The starting design is a 63-residue helical minibinder directed at a DUF4429 domain-containing protein from Nocardioides. Modelling cannot place it on this target with any confidence, so it begins without a dependable set of contacts. All structures and outcomes described here are computed predictions, and none comes from a laboratory measurement.

The target, which may be one domain of the full protein: MARTQLVGTNGRIDFTLDGLTFRRTKSEAEARGVERLHDVRWAQIDGATVGSTSTGKPVVLVRVAAAPTDLAGRHDPHAVKLKRSMTDEATEFVALVNDEIATRRRWDEAAEA

The starting binder: MNLSKKERKELFEITFKFLLGIFRKTGDADLAYEAFANLIPFMNGPEIKYLAKRLTKWIKLYQ

Each mutant makes one swap in the binder and is compared with the template, meaning the best design so far.

## Mutant 1: R54->M

If we introduce R54->M in the binder's third helix, should we expect an improvement? No, expect no meaningful change. This mutant does take up a defined position, with M54 against the target's E100, T103 and R104. The original arginine has no reliable contacts to compare, and the template keeps R54.

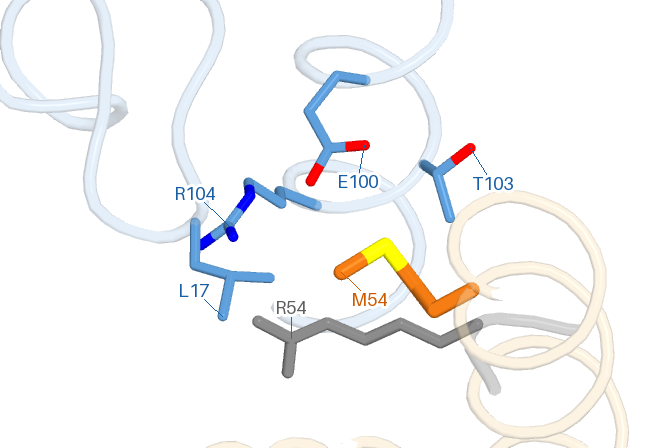
R54->M, with the old side chain in gray, the new one in orange, and target residues L17, E100, T103 and R104 in blue. Dashes in these pictures mark polar contacts in a single prediction; the description keeps to bonds found in a majority of the models.

## Mutant 2: K57->E

With K57->E in helix 3, does the binder become less sticky toward the target? Yes, it is predicted to be less sticky. Neither version docks convincingly. Because the swap reverses a charge, one inference is that this position prefers a positive side chain. K57 stays.

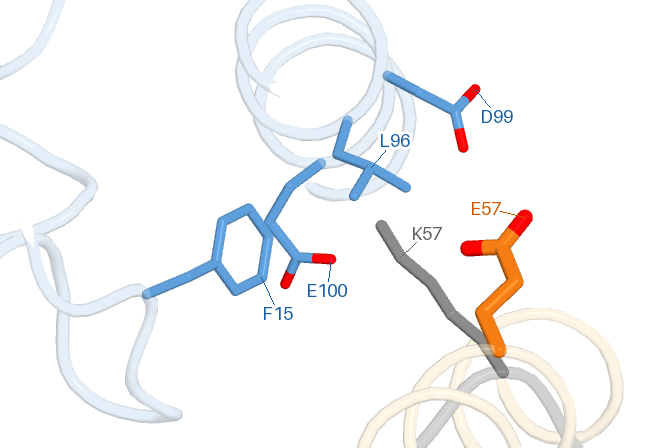
K57->E, with the target's F15, L96, D99 and E100.

## Mutant 3: E47->Q

Would the E47->Q mutant outcompete the template for the target? Plausibly not; they are predicted to be evenly matched. Glutamine keeps the shape of this helix 3 residue while removing its charge, which seems to matter little here. Both placements are uncertain, and E47 remains.

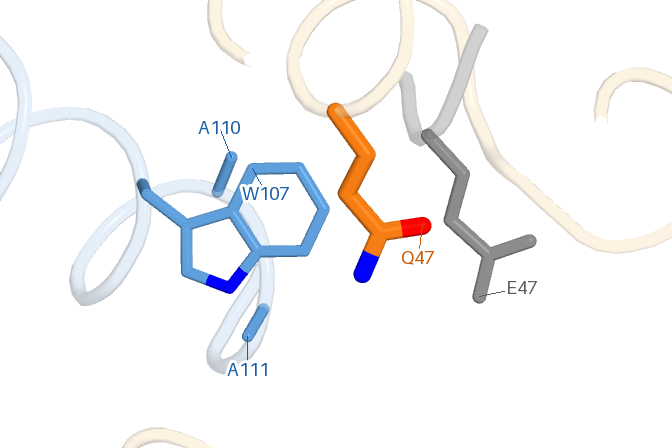
E47->Q, with the target's W107, A110 and A111.

## Mutant 4: W58->R

How would binding shift if the binder took on W58->R? It is predicted to weaken. A broad aromatic ring in helix 3 gives way to a flexible, charged chain. Losing that packing surface may be the cost, though neither design offers trustworthy contacts to confirm it. W58 is kept.

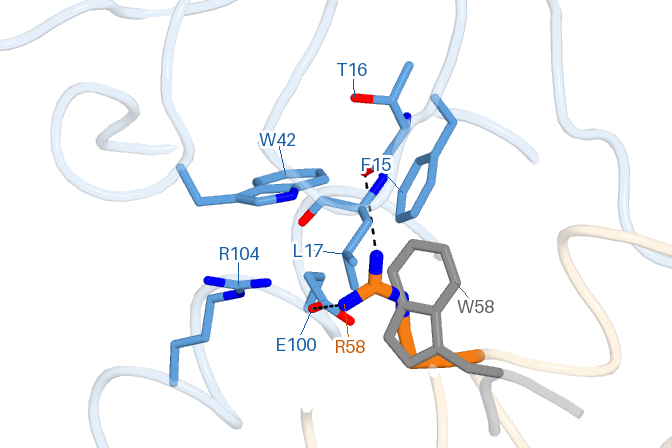
W58->R, with target residues including F15, T16, L17 and E100.

## Mutant 5: F12->M

Should we expect the binder to improve with F12->M in its first helix? No, expect much the same binding. Methionine is more flexible than phenylalanine but is still a sizeable hydrophobic residue. The binder's position stays unresolved, and the template retains F12.

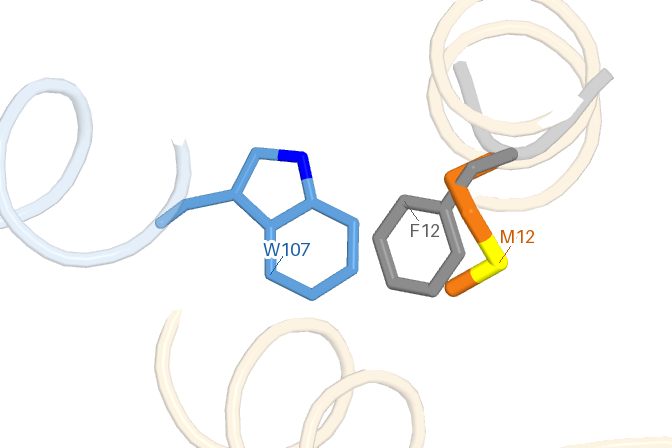
F12->M, with the target's W107.

## Mutant 6: Y50->N

Does Y50->N make the binder less sticky toward the target? Yes, weaker binding is expected. The swap replaces an aromatic ring in helix 3 with a short polar amide, which suggests that the ring's size or greasiness is useful. No dependable contacts are available for either version, and Y50 stays.

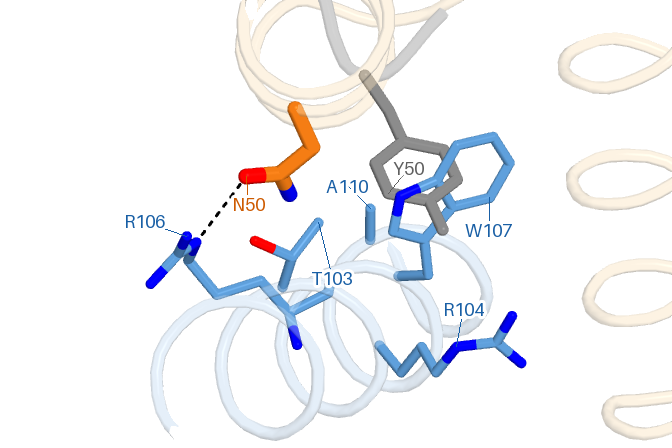
Y50->N, with target residues including T103, R104 and W107.

## Mutant 7: L61->F

Would the L61->F mutant beat the template to the target? No, it is predicted to lose. Both residues are hydrophobic, so the larger, stiffer ring may simply fit less well near the end of helix 3. With neither binder firmly placed, that remains a guess. L61 is retained.

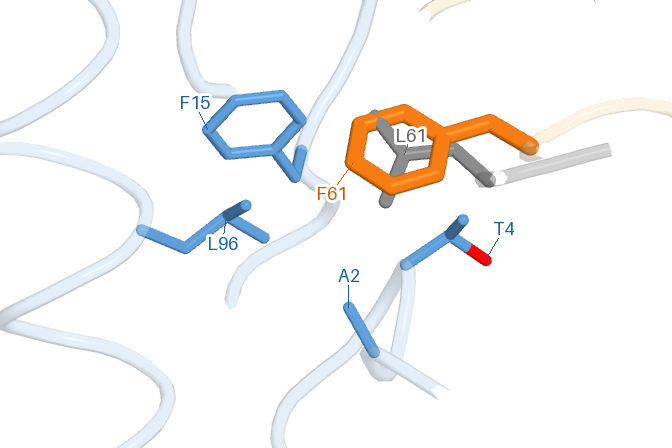
L61->F, with the target's A2, T4, F15 and L96.

## Mutant 8: Y50->F

How would binding respond to Y50->F? It is not expected to shift appreciably. The docking is still uncertain, but the contrast with asparagine is informative: losing only the hydroxyl is tolerated, whereas losing the ring is costly. The ring is probably the useful part. The template keeps Y50.

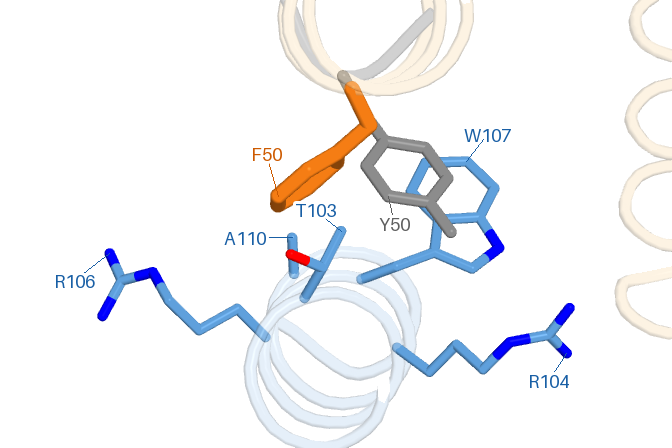
Y50->F, with target residues including T103, R104 and W107.

## Mutant 9: L20->V

If we introduce L20->V in helix 1, should we expect the binder to improve? Yes, improvement is expected. The binder now settles into a defined position, with V20 resting on L17 in a target loop. Valine is hydrophobic but shorter than leucine, and may let the helix sit more comfortably against that loop. This mutant becomes the template.

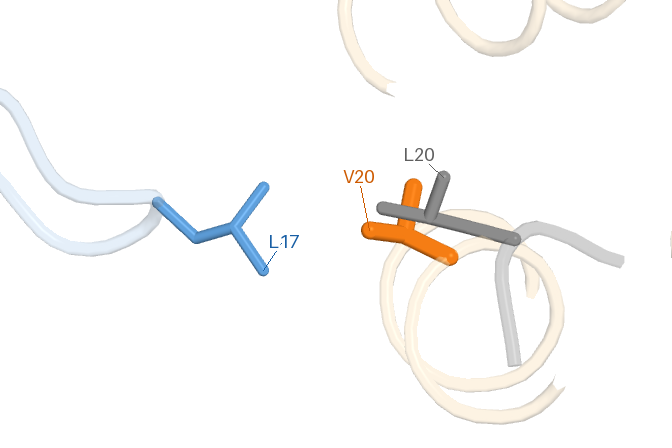
L20->V, with the target's L17.

## Mutant 10: F16->L

With F16->L, does the binder become less sticky? No, it is predicted to become stickier. Position 16 lies one helical turn from the binder's V20, and both the old and new side chains meet the target's L17. A smaller aliphatic residue plausibly nestles better against that leucine.

The gain comes despite losses elsewhere: the binder's R54 leaves the target's T103, and its W58 gives up packing and a hydrogen bond with the target's E100. L16 joins V20 in the template.

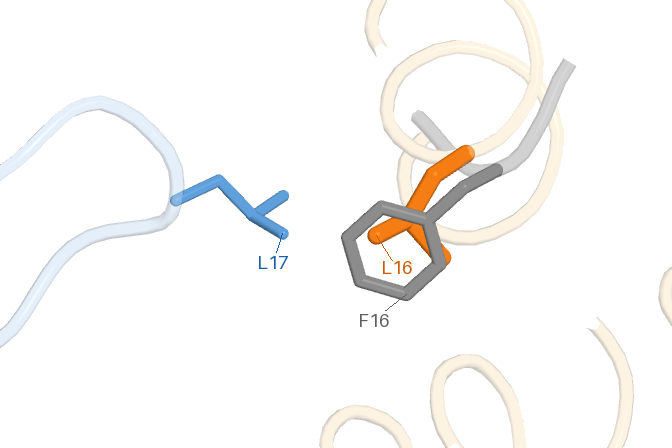
F16->L, with the target's L17.

## Mutant 11: R54->M

Would an R54->M mutant outcompete the template that now carries L16 and V20? No, it is predicted to lose. The binder's R54 forms a salt bridge with the target's E100, although it also lies near the target's positive R104. Methionine removes both the attraction and the repulsion, and lies against target residues E100, T103 and R104.

Elsewhere, the binder's R8 reaches the target's A111, and its N44 and P46 reach the target's A110, while its Y62 leaves the target's T4. This pattern may reflect a less favorable seating of the whole binder. R54 stays.

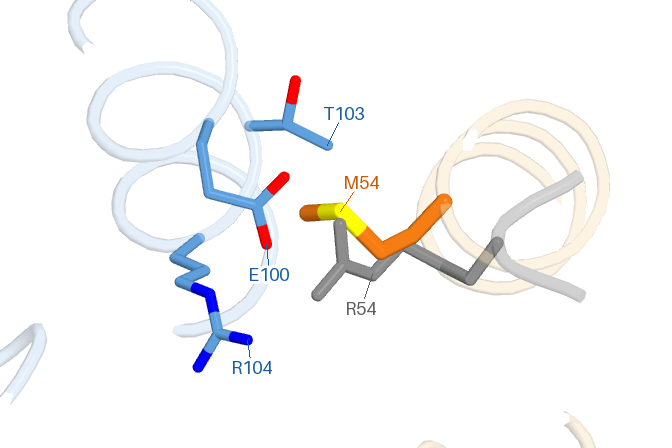
R54->M, with the target's E100, T103 and R104.

## Mutant 12: K53->E

How would binding shift if helix 3 took on K53->E? It is predicted to stay about level. The binder's K53 has no consistent partner, and glutamate only grazes the target's R106, probably too lightly for their opposite charges to help. The binder's R54 regains contact with the target's T103, without evident benefit. K53 remains.

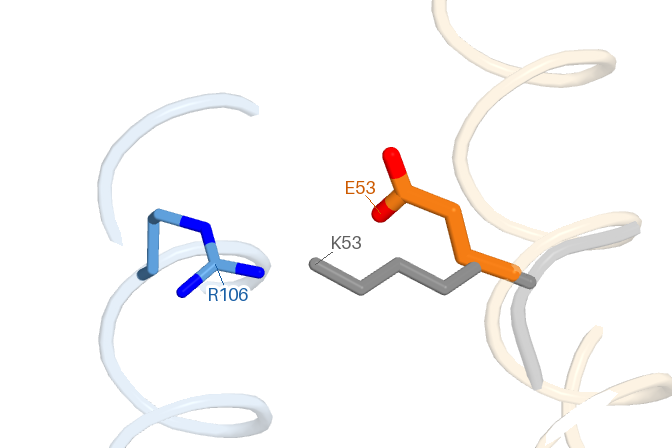
K53->E, with the target's R106.

## Mutant 13: F12->V

If we introduce F12->V, should we expect a better binder? Yes, improvement is expected. Phenylalanine only brushes the target's W107, whereas the smaller valine packs against it. A compact, branched side chain apparently suits the space beside this indole ring. The binder's R54 also meets the target's T103 again, but that brings no gain in the K53->E mutant, so it is the less likely cause. V12 is carried forward.

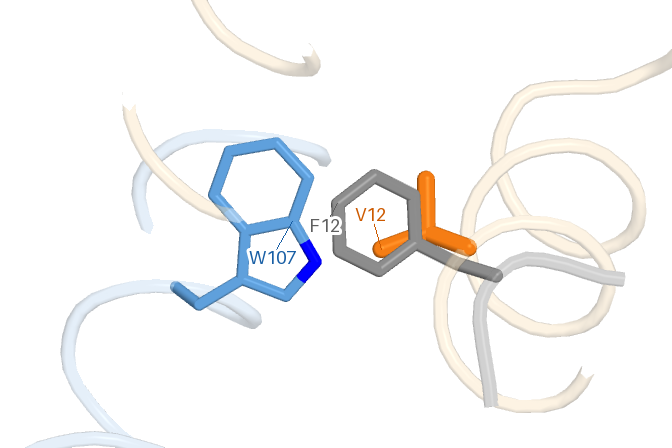
F12->V, with the target's W107.

## Mutant 14: Y50->M

Does the binder become less sticky with Y50->M? Yes, it is predicted to be far less sticky. Both side chains lie against the target's W107, but a flexible methionine probably cannot reproduce the fit of a flat ring. Helix 1 is affected too: the binder's K5 loses its hydrogen bond to the backbone of the target's E112, and its K9 trades a salt bridge with that glutamate for contact with the target's W107. Y50 stays.

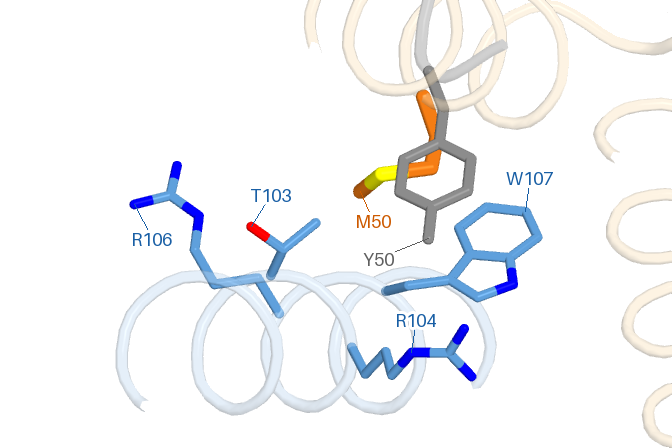
Y50->M, with the target's T103, R104, R106 and W107.

## Mutant 15: V12->Y

Would the V12->Y mutant outcompete the template? No, it is predicted to lose by a wide margin. Tyrosine touches the target's W107 as valine does, while the binder's R54 slips off the target's T103. Since phenylalanine also trails valine here, the likely problem is bulk, which may hold the two surfaces apart. V12 is kept.

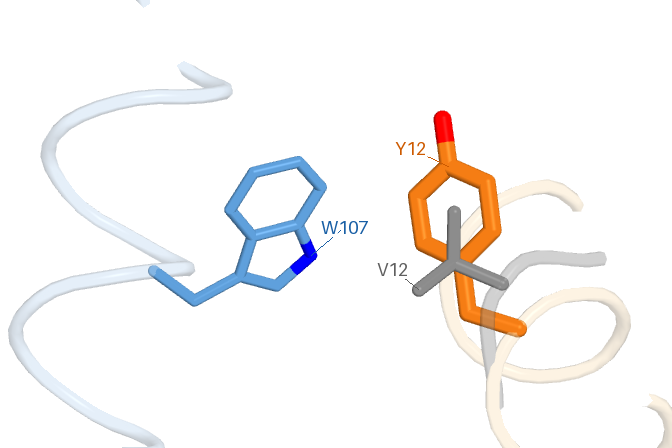
V12->Y, with the target's W107.

## Mutant 16: R54->N

What would happen to binding with R54->N? It is expected to weaken sharply. Arginine pairs with the target's E100 and leans on its T103, while the short asparagine scarcely reaches either. Any relief from repulsion by the target's R104 seems too small to compensate.

The binder's K9 also moves from the target's E112 to its W107, and the binder's E47 loses contact with that tryptophan. Position 54 appears to need length, and the template is unchanged.

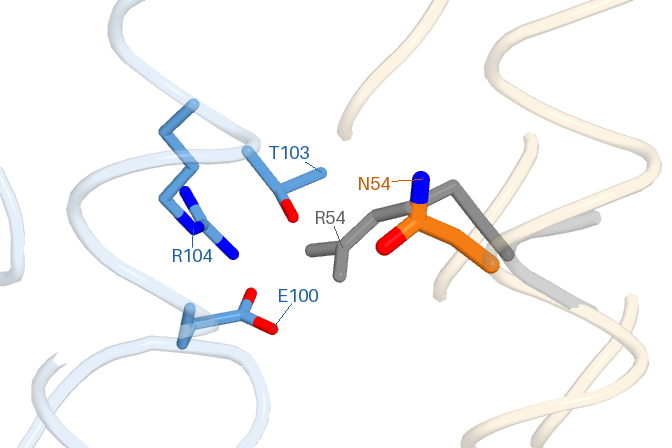
R54->N, with the target's E100, T103 and R104.

## Mutant 17: Y50->T

Should we expect Y50->T to improve the binder? No, expect a decline. Threonine, like tyrosine, contacts the target's W107, so the contacts alone do not explain the result. Still, asparagine, methionine and threonine all fall short of their templates while phenylalanine holds level, which points to a preference for an aromatic ring. Y50 remains.

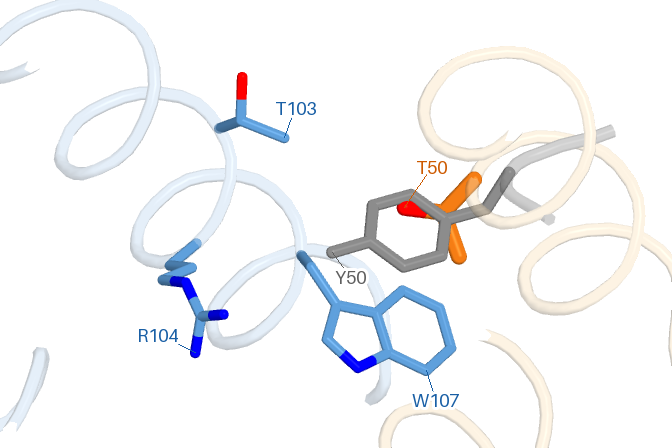
Y50->T, with the target's T103, R104 and W107.

## Mutant 18: R54->M

With R54->M on the template carrying V12, L16 and V20, does the binder become less sticky? No, it is predicted to become stickier. Methionine gives up the salt bridge to the target's E100, escapes repulsion from its R104, and packs along both residues and T103 between them. The binder's Y50 and K53 now also touch the target's T103, although its E13 comes near the like-charged target residue D18. M54 enters the template.

The same swap is neutral in mutant 1 and harmful in mutant 11, whose template differs from this one only at position 12. Valine there plausibly seats the binder so that methionine's packing outweighs the lost salt bridge.

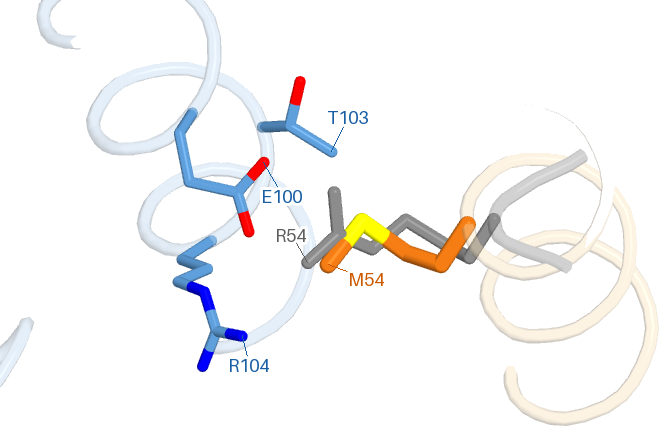
R54->M, with the target's E100, T103 and R104.

## What this target wants

The best design overall is F12->V + F16->L + L20->V + R54->M. It is predicted to bind far better than the start, and its interface is modelled with confidence.

Its sequence: MNLSKKERKELVEITLKFLVGIFRKTGDADLAYEAFANLIPFMNGPEIKYLAKMLTKWIKLYQ

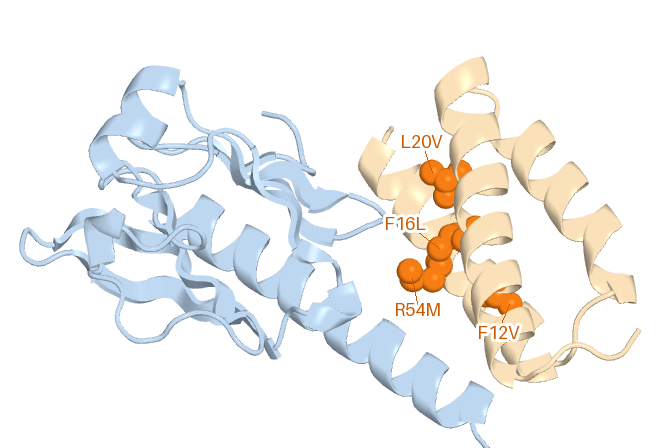
The whole final complex, with the target in pale blue, the binder in pale orange, and side chains that differ from the start as orange spheres.

On binder helix 1, the predictions favor modestly sized aliphatic residues: V12 against the target's W107, and L16 and V20 against its L17. Polar contacts surround them, though no mutant tests these directly. The binder's K9 forms salt bridges with the target's D108 and E112, its E13 with the target's R104, and its K17 with the target's D18. Its K5 hydrogen-bonds to the target backbone at E112.

On helix 3, the predictions favor an aromatic ring at position 50, against the target's T103 and W107, and a long side chain at 54, with methionine preferred once V12 is present. The modelled interface also suggests why the binder's K57, W58 and L61 are worth keeping. The lysine pairs with the target's acidic D99 and E100. The tryptophan covers the target's F15, T16 and L17 and hydrogen-bonds to its E100, and the leucine fits against the target's F15 and L96.

The predictions argue against aromatic bulk at binder positions 12, 16 and 61, leucine at 20, loss of the rings at 50 and 58, a short polar residue at 54, and a negative charge at 57.